# Mutations in an antibody Fv modelled against a Bacteroidales sorting domain

The target is a secretion system C-terminal sorting domain-containing protein from Bacteroidales.

Target sequence: MEKNIQIYPNPTKGRLKVEIAGYENSDRCILRIYNASGQQIFSTHATSSRTELDLSSRANGIYILYISLNDRETTWKIIKK

Starting Fv, numbered sequentially along each chain: VH: EVQLVESGGGLVQPGGSLRLSCAASGFSILFHSMHWVRQAPGKGLEWVASIAHLLEKSYYADSVKGRFTISADTSKNTAYLQMNSLRAEDTAVYYCARQEIIMVEWGFDYWGQGTLVTVSS VL: DIQMTQSPSSLSASVGDRVTITCRASQSIFGGLAWYQQKPGKAPKLLIYSESTRASGVPSRFSGSRSGTDFTLTISSLQPEDFATYYCQQGRFAQEKTFGQGTKVEIK

Predicted starting complex, target first:
């Protein structure tokens, strides 16, 4: 089954969603956020096709969202505010 | 101005080792992925290895896993490719290239001139 | 494993012709497709990234487009300096930065 990843809103005021089309219960999906200094500030496992992430308490700027979906790794630029 | 300068190529016997360097200037390799791409004489481009130092991640083509190691020294702004257990099929021009880690485009926007590695008896 | 199947492997065209090169990904790469030009004895040069965005200094006759997993590089009016080999590359997935096998463009 083909997968598709959507991340929105981007830019965000703090809250964003990672939506995985074609998500299956057997999928293993790790989500991590790094700040511009390379520090990992958040890590979680997706448990459904949609995961909410919250950067409301974090500084404005650029963040890197790392997604490992069934060991396939991608990185995504996130702009807060 | 952005520049990448490869060095360390040469003639080596099968089973030997060689270390390639990619000296970067005009940007910090900390905020980019660095890549090695090789091209055998008369052949197409083959991706070899990548390092995203900021994320502490390194990746390798199956053809070189266990034999090659990519690394970076951010204080020298230099990426390296350690090549062990070399084989004749590793003979190629080796290019260093960069990709901005925070861009979603995944293009290699700057390339070095290449360094030739020849593996033969 | 993501395969990038590029076609044609070579073509001949006249100056002024419209040239089309196609690259098919074996699965979705989320638009993470780049095109490179390589002239003999030179390093590859980035032409297009993110499927359709021209790199700095690339002439407007070069354009990229996508339909599903099919990607197209178009040269709208071929020039003598466009004699080269062109490669597509997927770069979205970190584990494999797969290149197509290349398309050699020859000027008649």
């Amino acid at each position: 089954m083909e997968k598709n990843i959507q991340i929105y809103p981007n830019p965000t005021k703090g809250r964003l969603k990672v939506e995985i089309a074609g998500y299956e219960n057997s999928d293993r999906c790790i989500l991590r956020i790094y700040n511009a200094s390379g520090q990992q500030i958040f890590s979680t496992h997706a448990t459904s096709s949609r995961t909410e992430l919250d950067l409301s308490s974090r500084a404005n700027g650029i963040y890197i969202l790392y997604i490992s979906l069934n060991d396939r790794e991608t990185t995504w630029k996130i702009i807060k505010k | 101005e952005v520049q990448l300068v490869e060095s360390g190529g040469g003639l080596v016997q099968p089973g030997g080792s060689l270390r390639l360097s990619c000296a970067a200037s005009g940007f910090s390799i900390l905020f980019h992925s660095m890549h090695w791409v090789r091209q055998a004489p008369g052949k197409g481009l083959e991706w070899v290895a990548s390092i995203a130092h900021l994320l502490e991640k390194s990746y390798y083509a199956d053809s070189v896993k266990g034999r090659f190691t990519i690394s970076a020294d951010t204080s020298k702004n230099t990426a390296y490719l350690q090549m062990n257990s070399l084989r004749a099929e590793d003979t190629a021009v080796y290019y260093c290239a960069r990709q901005e880690i925070i861009m979603v485009e995944w293009g290699f926007d700057y390339w070095g001139q290449g360094t030739l590695v020849t593996v033969s008896s | 494993d993501i395969q990038m199947t590029q076609s044609p492997s070579s073509l001949s065209a006249s100056v002024g012709d419209r040239v089309t090169i196609t690259c098919r990904a074996s699965q979705s790469i989320f638009g993470g497709l780049a095109w490179y030009q390589q002239k003999p004895g030179k390093a590859p040069k980035l032409l297009i990234y993110s499927e359709s965005t021209r790199a700095s200094g690339v002439p407007s006759r070069f354009s990229g487009s996508r339909s599903g997993t099919d990607f197209t590089l178009t040269i709208s009016s071929l020039q003598p300096e466009d004699f080269a080999t062109y490669y597509c590359q997927q770069g979205r997935f970190a584990q494999e930065k797969t290149f197509g096998q290349g398309t050699k463009v020859e000027i008649k």

All structures and outcomes described here are computed predictions that have not been verified by experiment.

## Round 1: heavy-chain L54V and L55V, light-chain A94W and Q95R

With these four mutations, the design ranks worse than the starting Fv, which remains the working design. Originally, heavy-chain Leu54 and Leu55 rest on target Gly38 and Tyr34, while light-chain Ala94 and Gln95 hydrogen-bond to the target backbone at Asp71 and Glu73. The variant has no reliable pose, so the responsible mutation cannot be identified.

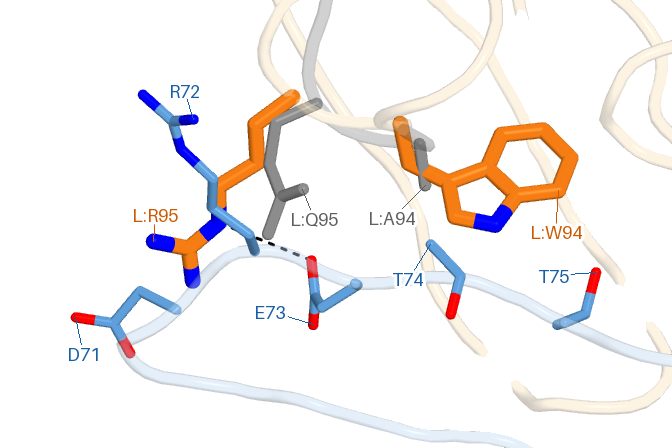
Light-chain Q95R and A94W beside target Asp71 to Thr75, with old side chains gray, new ones orange and target residues blue. These views use one predicted model apiece and draw its polar contacts as dashes; only those that persist from model to model count as bonds in the text.

## Round 2: light-chain F30K

F30K is predicted to bind more weakly and is dropped. Light-chain Phe30, in CDR-L1, lies against target Lys3, Asn4, Ile5 and Trp76. The variant cannot be placed with confidence, but a positive charge near target Lys3 is a plausible liability.

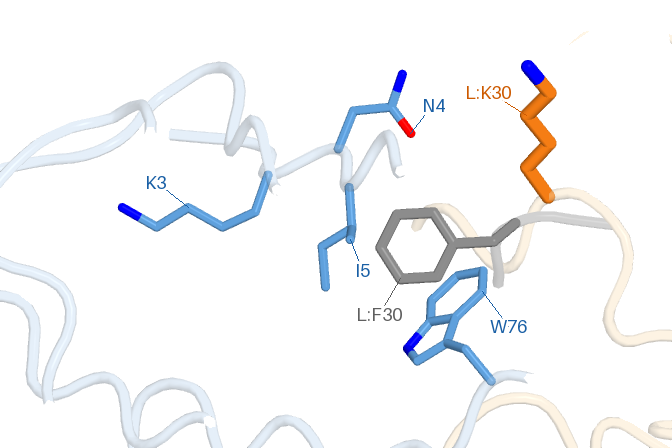
Light-chain F30K, overlaid on the earlier pose, with target Lys3, Asn4, Ile5 and Trp76.

## Round 3: heavy-chain W106R, light-chain A94N

The predicted effect of W106R with A94N is negative, and the working design stands. Heavy-chain Trp106 contacts target Thr75, and light-chain Ala94 pairs backbone to backbone with target Glu73. Both replacements are more polar, but with the new pose uncertain, their effects cannot be separated.

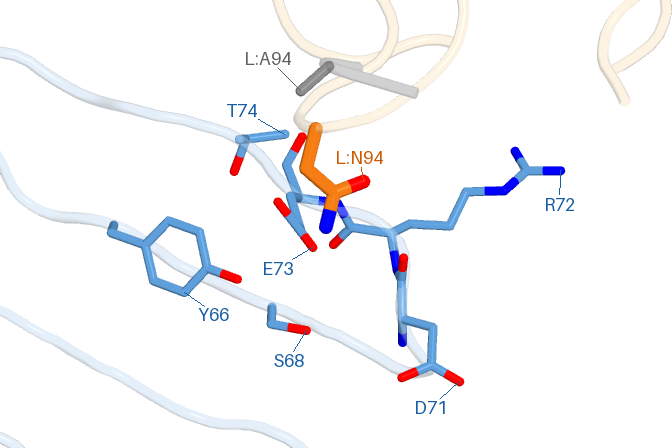
Light-chain A94N, overlaid on the earlier pose, near target Tyr66 and Asp71 to Thr74.

## Round 4: heavy-chain F31P, L55S and Y59M, light-chain F93I

This combination scores far below the working design and is discarded. It removes heavy-chain Phe31 from the fringe of target Ala36, Leu55 from target Tyr34 and Tyr59 from target Glu73, along with light-chain Phe93 from target Arg72 and Thr74. No dependable pose emerges, perhaps because several packing surfaces and the tyrosine's hydrogen bond disappear together.

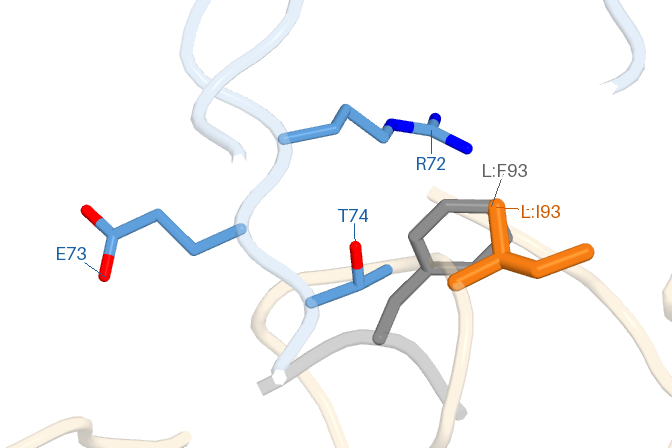
Light-chain F93I, overlaid on the earlier pose, with target Arg72, Glu73 and Thr74.

## Round 5: light-chain R92Y

The modelled interface improves with R92Y, and this variant becomes the working design. In CDR-L3, light-chain Tyr92 keeps the arginine's packing against target Thr74 and Trp76 but loses its hydrogen bond to the Thr75 backbone. Heavy-chain Val104 now pairs with that backbone and touches target Thr74, and heavy-chain Met103 reaches target Lys77, while light-chain Phe30 leaves target Ile5. A neutral ring may suit the target tryptophan and let CDR-H3 settle against the strand.

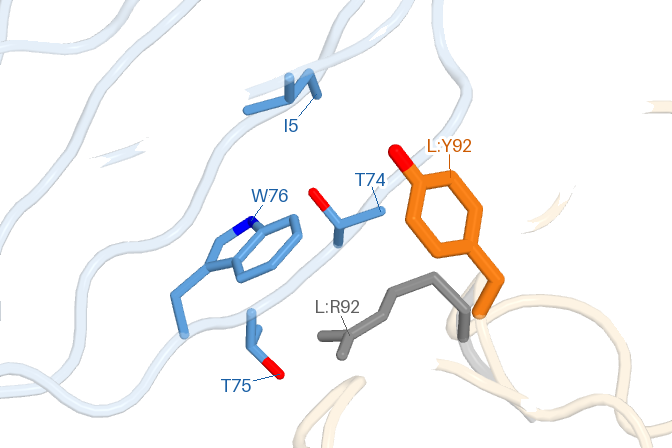
Light-chain R92Y with target Ile5, Thr74, Thr75 and Trp76.

## Round 6: light-chain F93L

F93L ranks about level with the working design and is not adopted. Light-chain Leu93 still touches target Arg72 but no longer Thr74. Light-chain Glu96 loses its salt bridge to target Arg72, and heavy-chain Lys57 approaches the like-charged target Arg32. These shifts apparently cost little.

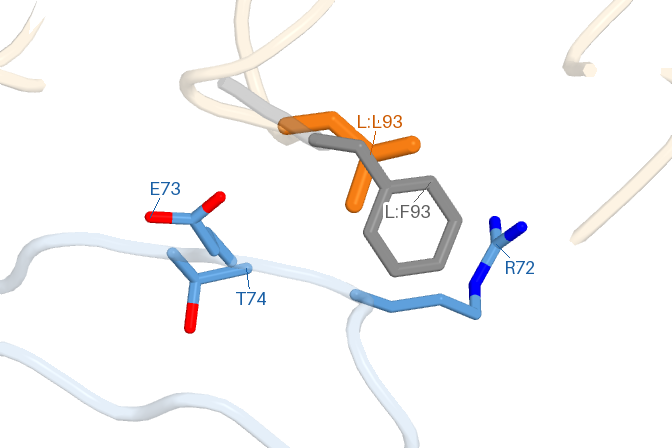
Light-chain F93L with target Arg72, Glu73 and Thr74.

## Round 7: heavy-chain L30Q and L55I

Together, L30Q and L55I rank better, and both are carried forward. Heavy-chain position 30 has no persistent target contact before or after, and Ile55, in CDR-H2, sits on target Tyr34 as the leucine did. Heavy-chain Lys57 again nears target Arg32, so the contacts do not explain the gain.

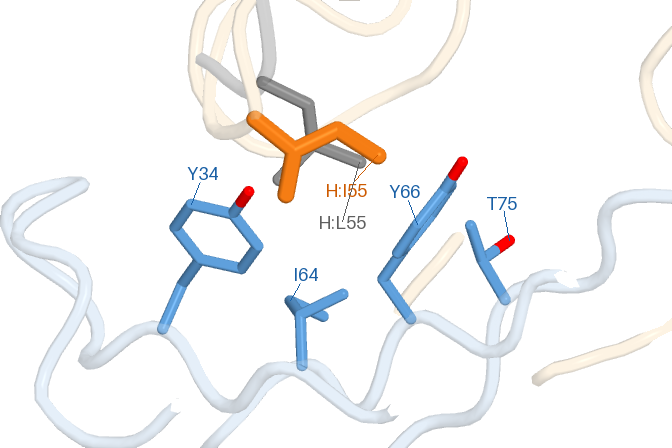
Heavy-chain L55I with target Tyr34, Ile64, Tyr66 and Thr75.

## Round 8: heavy-chain I55V and V104D, light-chain A94Y and Q95R

Under these mutations the modelled interface deteriorates sharply, and none is kept. Heavy-chain Ile55 covers target Tyr34, whereas Val104 has no stable contact at this stage. Light-chain Ala94 and Gln95 bond to target Glu73, with Gln95 also holding the Asp71 backbone. The variant's pose is unresolved. Q95R, shared with round 1, is one suspect because it could disrupt these bonds and put a positive charge beside target Arg72.

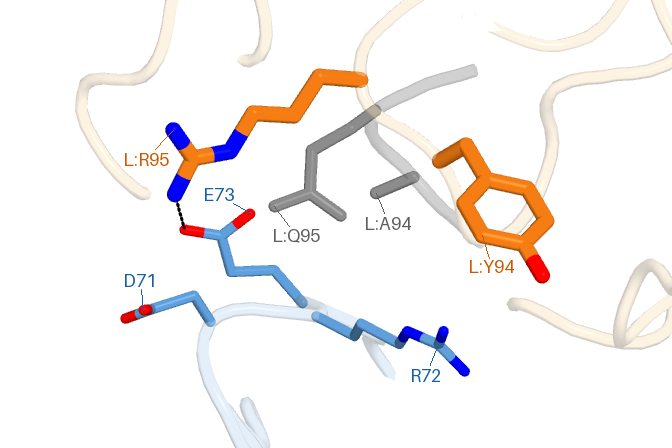
Light-chain Q95R and A94Y with target Asp71, Arg72 and Glu73.

## Round 9: heavy-chain Y59R and I102F, light-chain F30Y and E96F

This variant is predicted to bind much more weakly and is set aside. It gives up heavy-chain Tyr59, which bonds to target Glu73, and the salt bridge from light-chain Glu96 to target Arg72. It also enlarges heavy-chain Ile102, at target Lys77, and light-chain Phe30, at target Lys3 and Asn4. Lacking a trustworthy pose, the model cannot distinguish lost polar contacts from crowding.

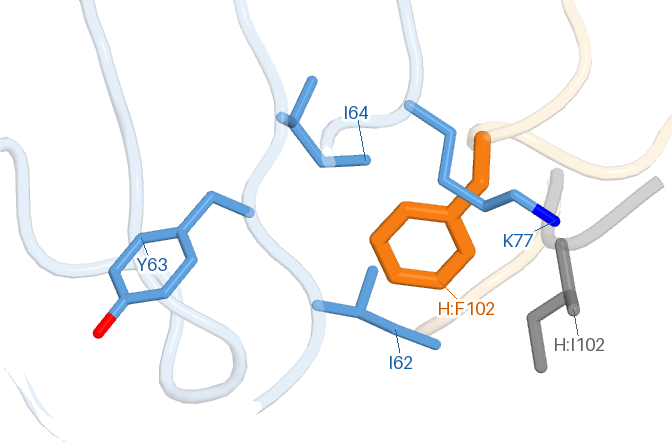
Heavy-chain I102F, overlaid on the earlier pose, with target Ile62, Tyr63, Ile64 and Lys77.

## Round 10: heavy-chain Y59S

Y59S alone has a strongly negative predicted effect, so the tyrosine stays. Heavy-chain Tyr59 both lies against target Glu73 and hydrogen-bonds to it, and the serine variant finds no convincing pose. Serine has a hydroxyl but probably lacks the reach and surface for either role. The same loss may contribute in rounds 4 and 9.

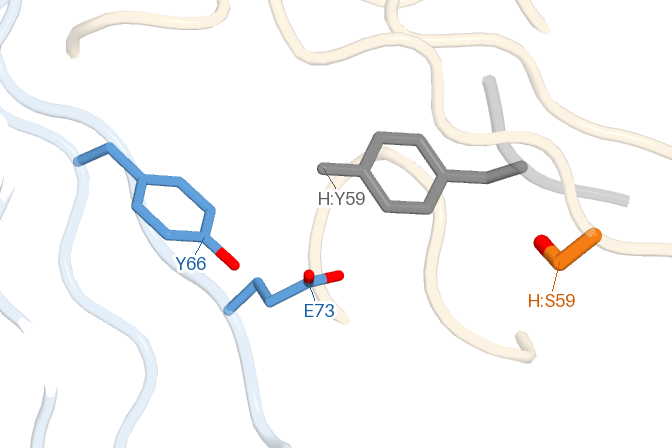
Heavy-chain Y59S with target Tyr66 and Glu73.

## Round 11: light-chain F93Y and A94W

The F93Y and A94W pair scores above the working design and replaces it. Light-chain Tyr93 spans target Arg72 and Thr74, whereas the phenylalanine here touches only Arg72. Light-chain Trp94 keeps the backbone pairing with target Glu73, extends its packing to Thr74 and Thr75, and hydrogen-bonds to Thr75. Broader coverage of the strand probably helps, though neither mutation is tested alone. Evidently A94W can be accommodated, despite its presence in round 1.

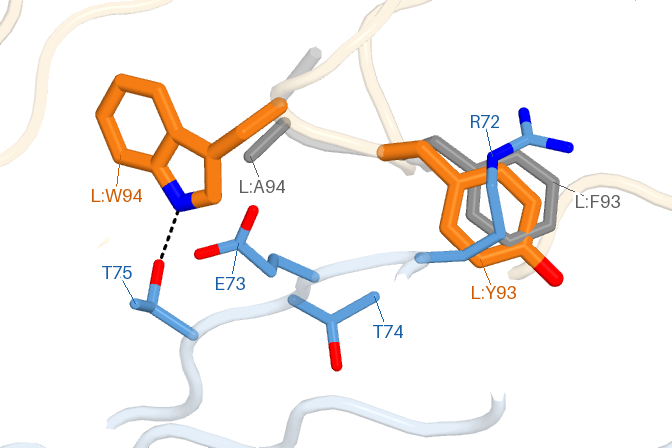
Light-chain A94W and F93Y with target Arg72 to Thr75.

## Round 12: heavy-chain L54K, Y59F, V104H and E105I

These four mutations rank far worse and are not retained. Beforehand, heavy-chain Leu54 contacts target Gly38, Val104 lies on target Thr75 and Trp76, and Glu105 grazes target Lys77. The new arrangement is too uncertain to interpret. Heavy-chain Phe59 cannot form the tyrosine's hydrogen bond to target Glu73, which may matter, but the other changes could also be responsible.

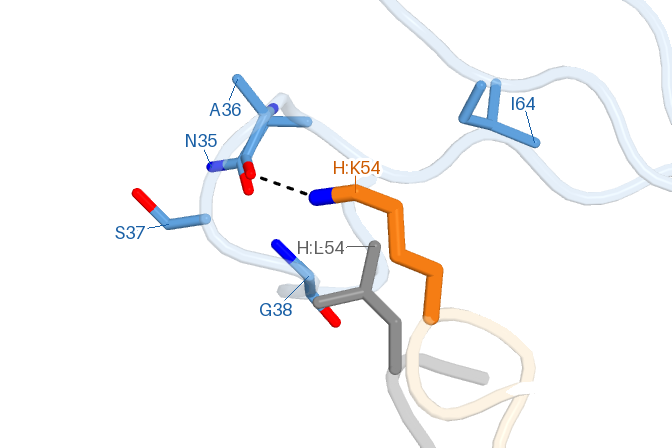
Heavy-chain L54K with target Asn35 to Gly38 and Ile64.

## Round 13: heavy-chain F31I, A52I, Q99M and V104S

The predicted effect of this set is positive, and all four enter the working design. In CDR-H3, heavy-chain Ser104 trades the valine's packing for a backbone hydrogen bond with target Thr75. Heavy-chain Ile31 loses faint contacts with target Ala36 and Ser37, Ile52 brushes target Thr75, and position 99 still makes no lasting contact. Heavy-chain Leu54 gains target Ser37, and light-chain Tyr92 bonds to the target Ile5 backbone. The added hydrogen bonds may underlie the gain, which belongs to the group.

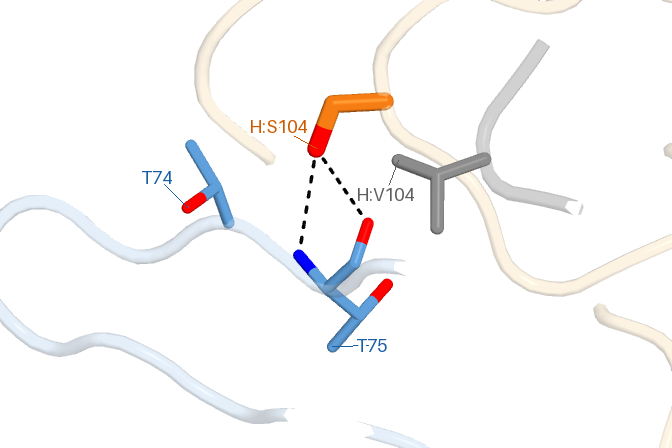
Heavy-chain V104S with target Thr74 and Thr75, the old binder overlaid on the new pose.

## Round 14: light-chain W94N and Q95H

With W94N and Q95H, the design scores far below the working design, which is kept. Light-chain Asn94 preserves only the backbone pairing with target Glu73, losing the tryptophan's packing and its bond to target Thr75. Light-chain His95 touches target Glu73 but forms none of the glutamine's hydrogen bonds, and Tyr92 releases target Ile5. Backbone pairing alone seems insufficient here.

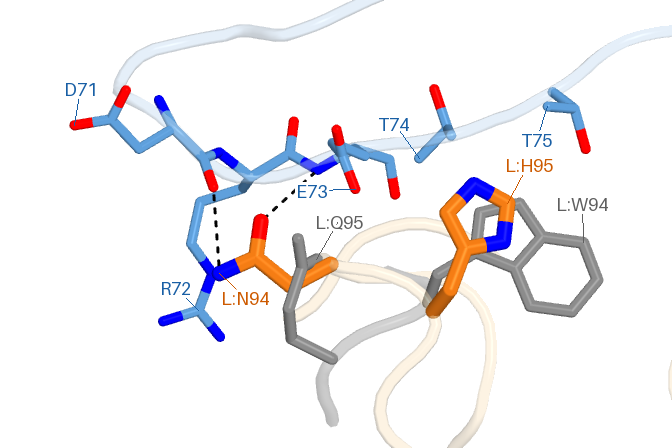
Light-chain W94N and Q95H with target Asp71 to Thr75.

## Round 15: heavy-chain S28D, L54V and W106R, light-chain F30S

This variant is predicted to bind more tightly and is adopted. Heavy-chain Val54 keeps target Ile64 but withdraws from the Ala36 to Gly38 loop, while heavy-chain positions 28 and 106 have no consistent contact before or after. Light-chain Ser30 exchanges packing on target Glu2, Lys3 and Asn4 for a hydrogen bond to the Lys3 backbone. A small polar residue may suit this charged segment, although its contribution is not isolated. L54V and W106R, both in earlier unfavorable combinations, are tolerated in this background.

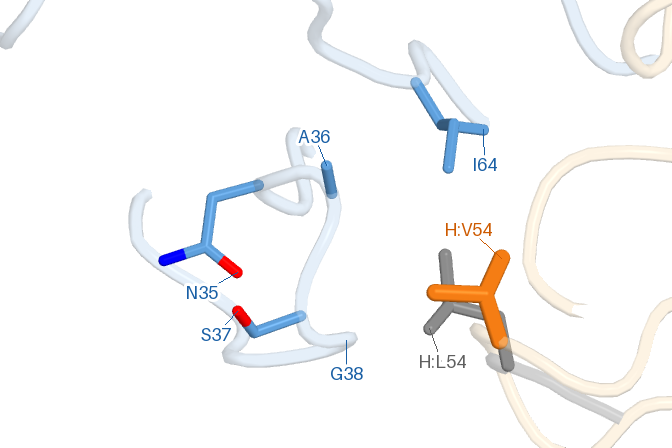
Heavy-chain L54V with target Asn35 to Gly38 and Ile64.

## Final design and target preferences

The round 15 design is the best overall and ranks far better than the start, with a confidently modelled interface. It carries heavy-chain S28D, L30Q, F31I, A52I, L54V, L55I, Q99M, V104S and W106R, and light-chain F30S, R92Y, F93Y and A94W.

Final sequence: VH: EVQLVESGGGLVQPGGSLRLSCAASGFDIQIHSMHWVRQAPGKGLEWVASIIHVIEKSYYADSVKGRFTISADTSKNTAYLQMNSLRAEDTAVYYCARMEIIMSERGFDYWGQGTLVTVSS VL: DIQMTQSPSSLSASVGDRVTITCRASQSISGGLAWYQQKPGKAPKLLIYSESTRASGVPSRFSGSRSGTDFTLTISSLQPEDFATYYCQQGYYWQEKTFGQGTKVEIK

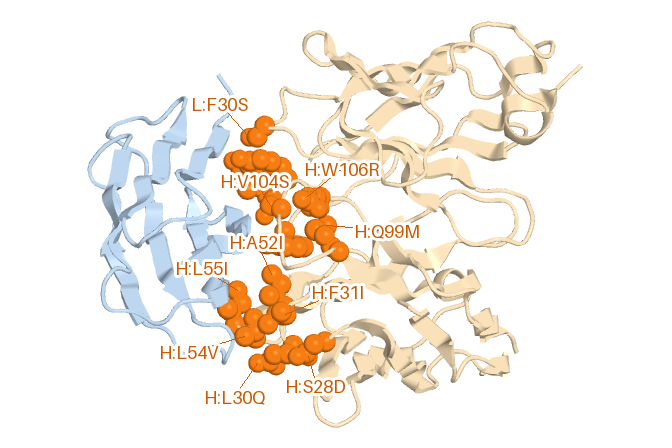
The final complex, with the target pale blue, the binder pale orange and side chains that differ from the start as orange spheres.

The predictions favor a binder that grips the target strand from Arg72 to Lys77 with both packing and hydrogen bonds. On the light chain, this means aromatic residues at 92 to 94, glutamine at 95 for target Asp71 and Glu73, and glutamate at 96 opposite target Arg72. On the heavy chain, Tyr59 and Lys57 engage target Glu73, and a small residue at 104 pairs with the target Thr75 backbone. Single mutations give the clearest support to light-chain Tyr92 and heavy-chain Tyr59.

Around that core, aliphatic heavy-chain residues at 54, 55 and 102 cover target Ile64 and Tyr34, while light-chain Ser28, Ser30 and Arg66 make polar contacts with target Glu2 and Lys3. The predictions argue against lysine at light-chain 30 and against replacing heavy-chain Tyr59. They also disfavor replacing light-chain Gln95 or putting asparagine at light-chain 94, although that evidence comes only from combined mutations.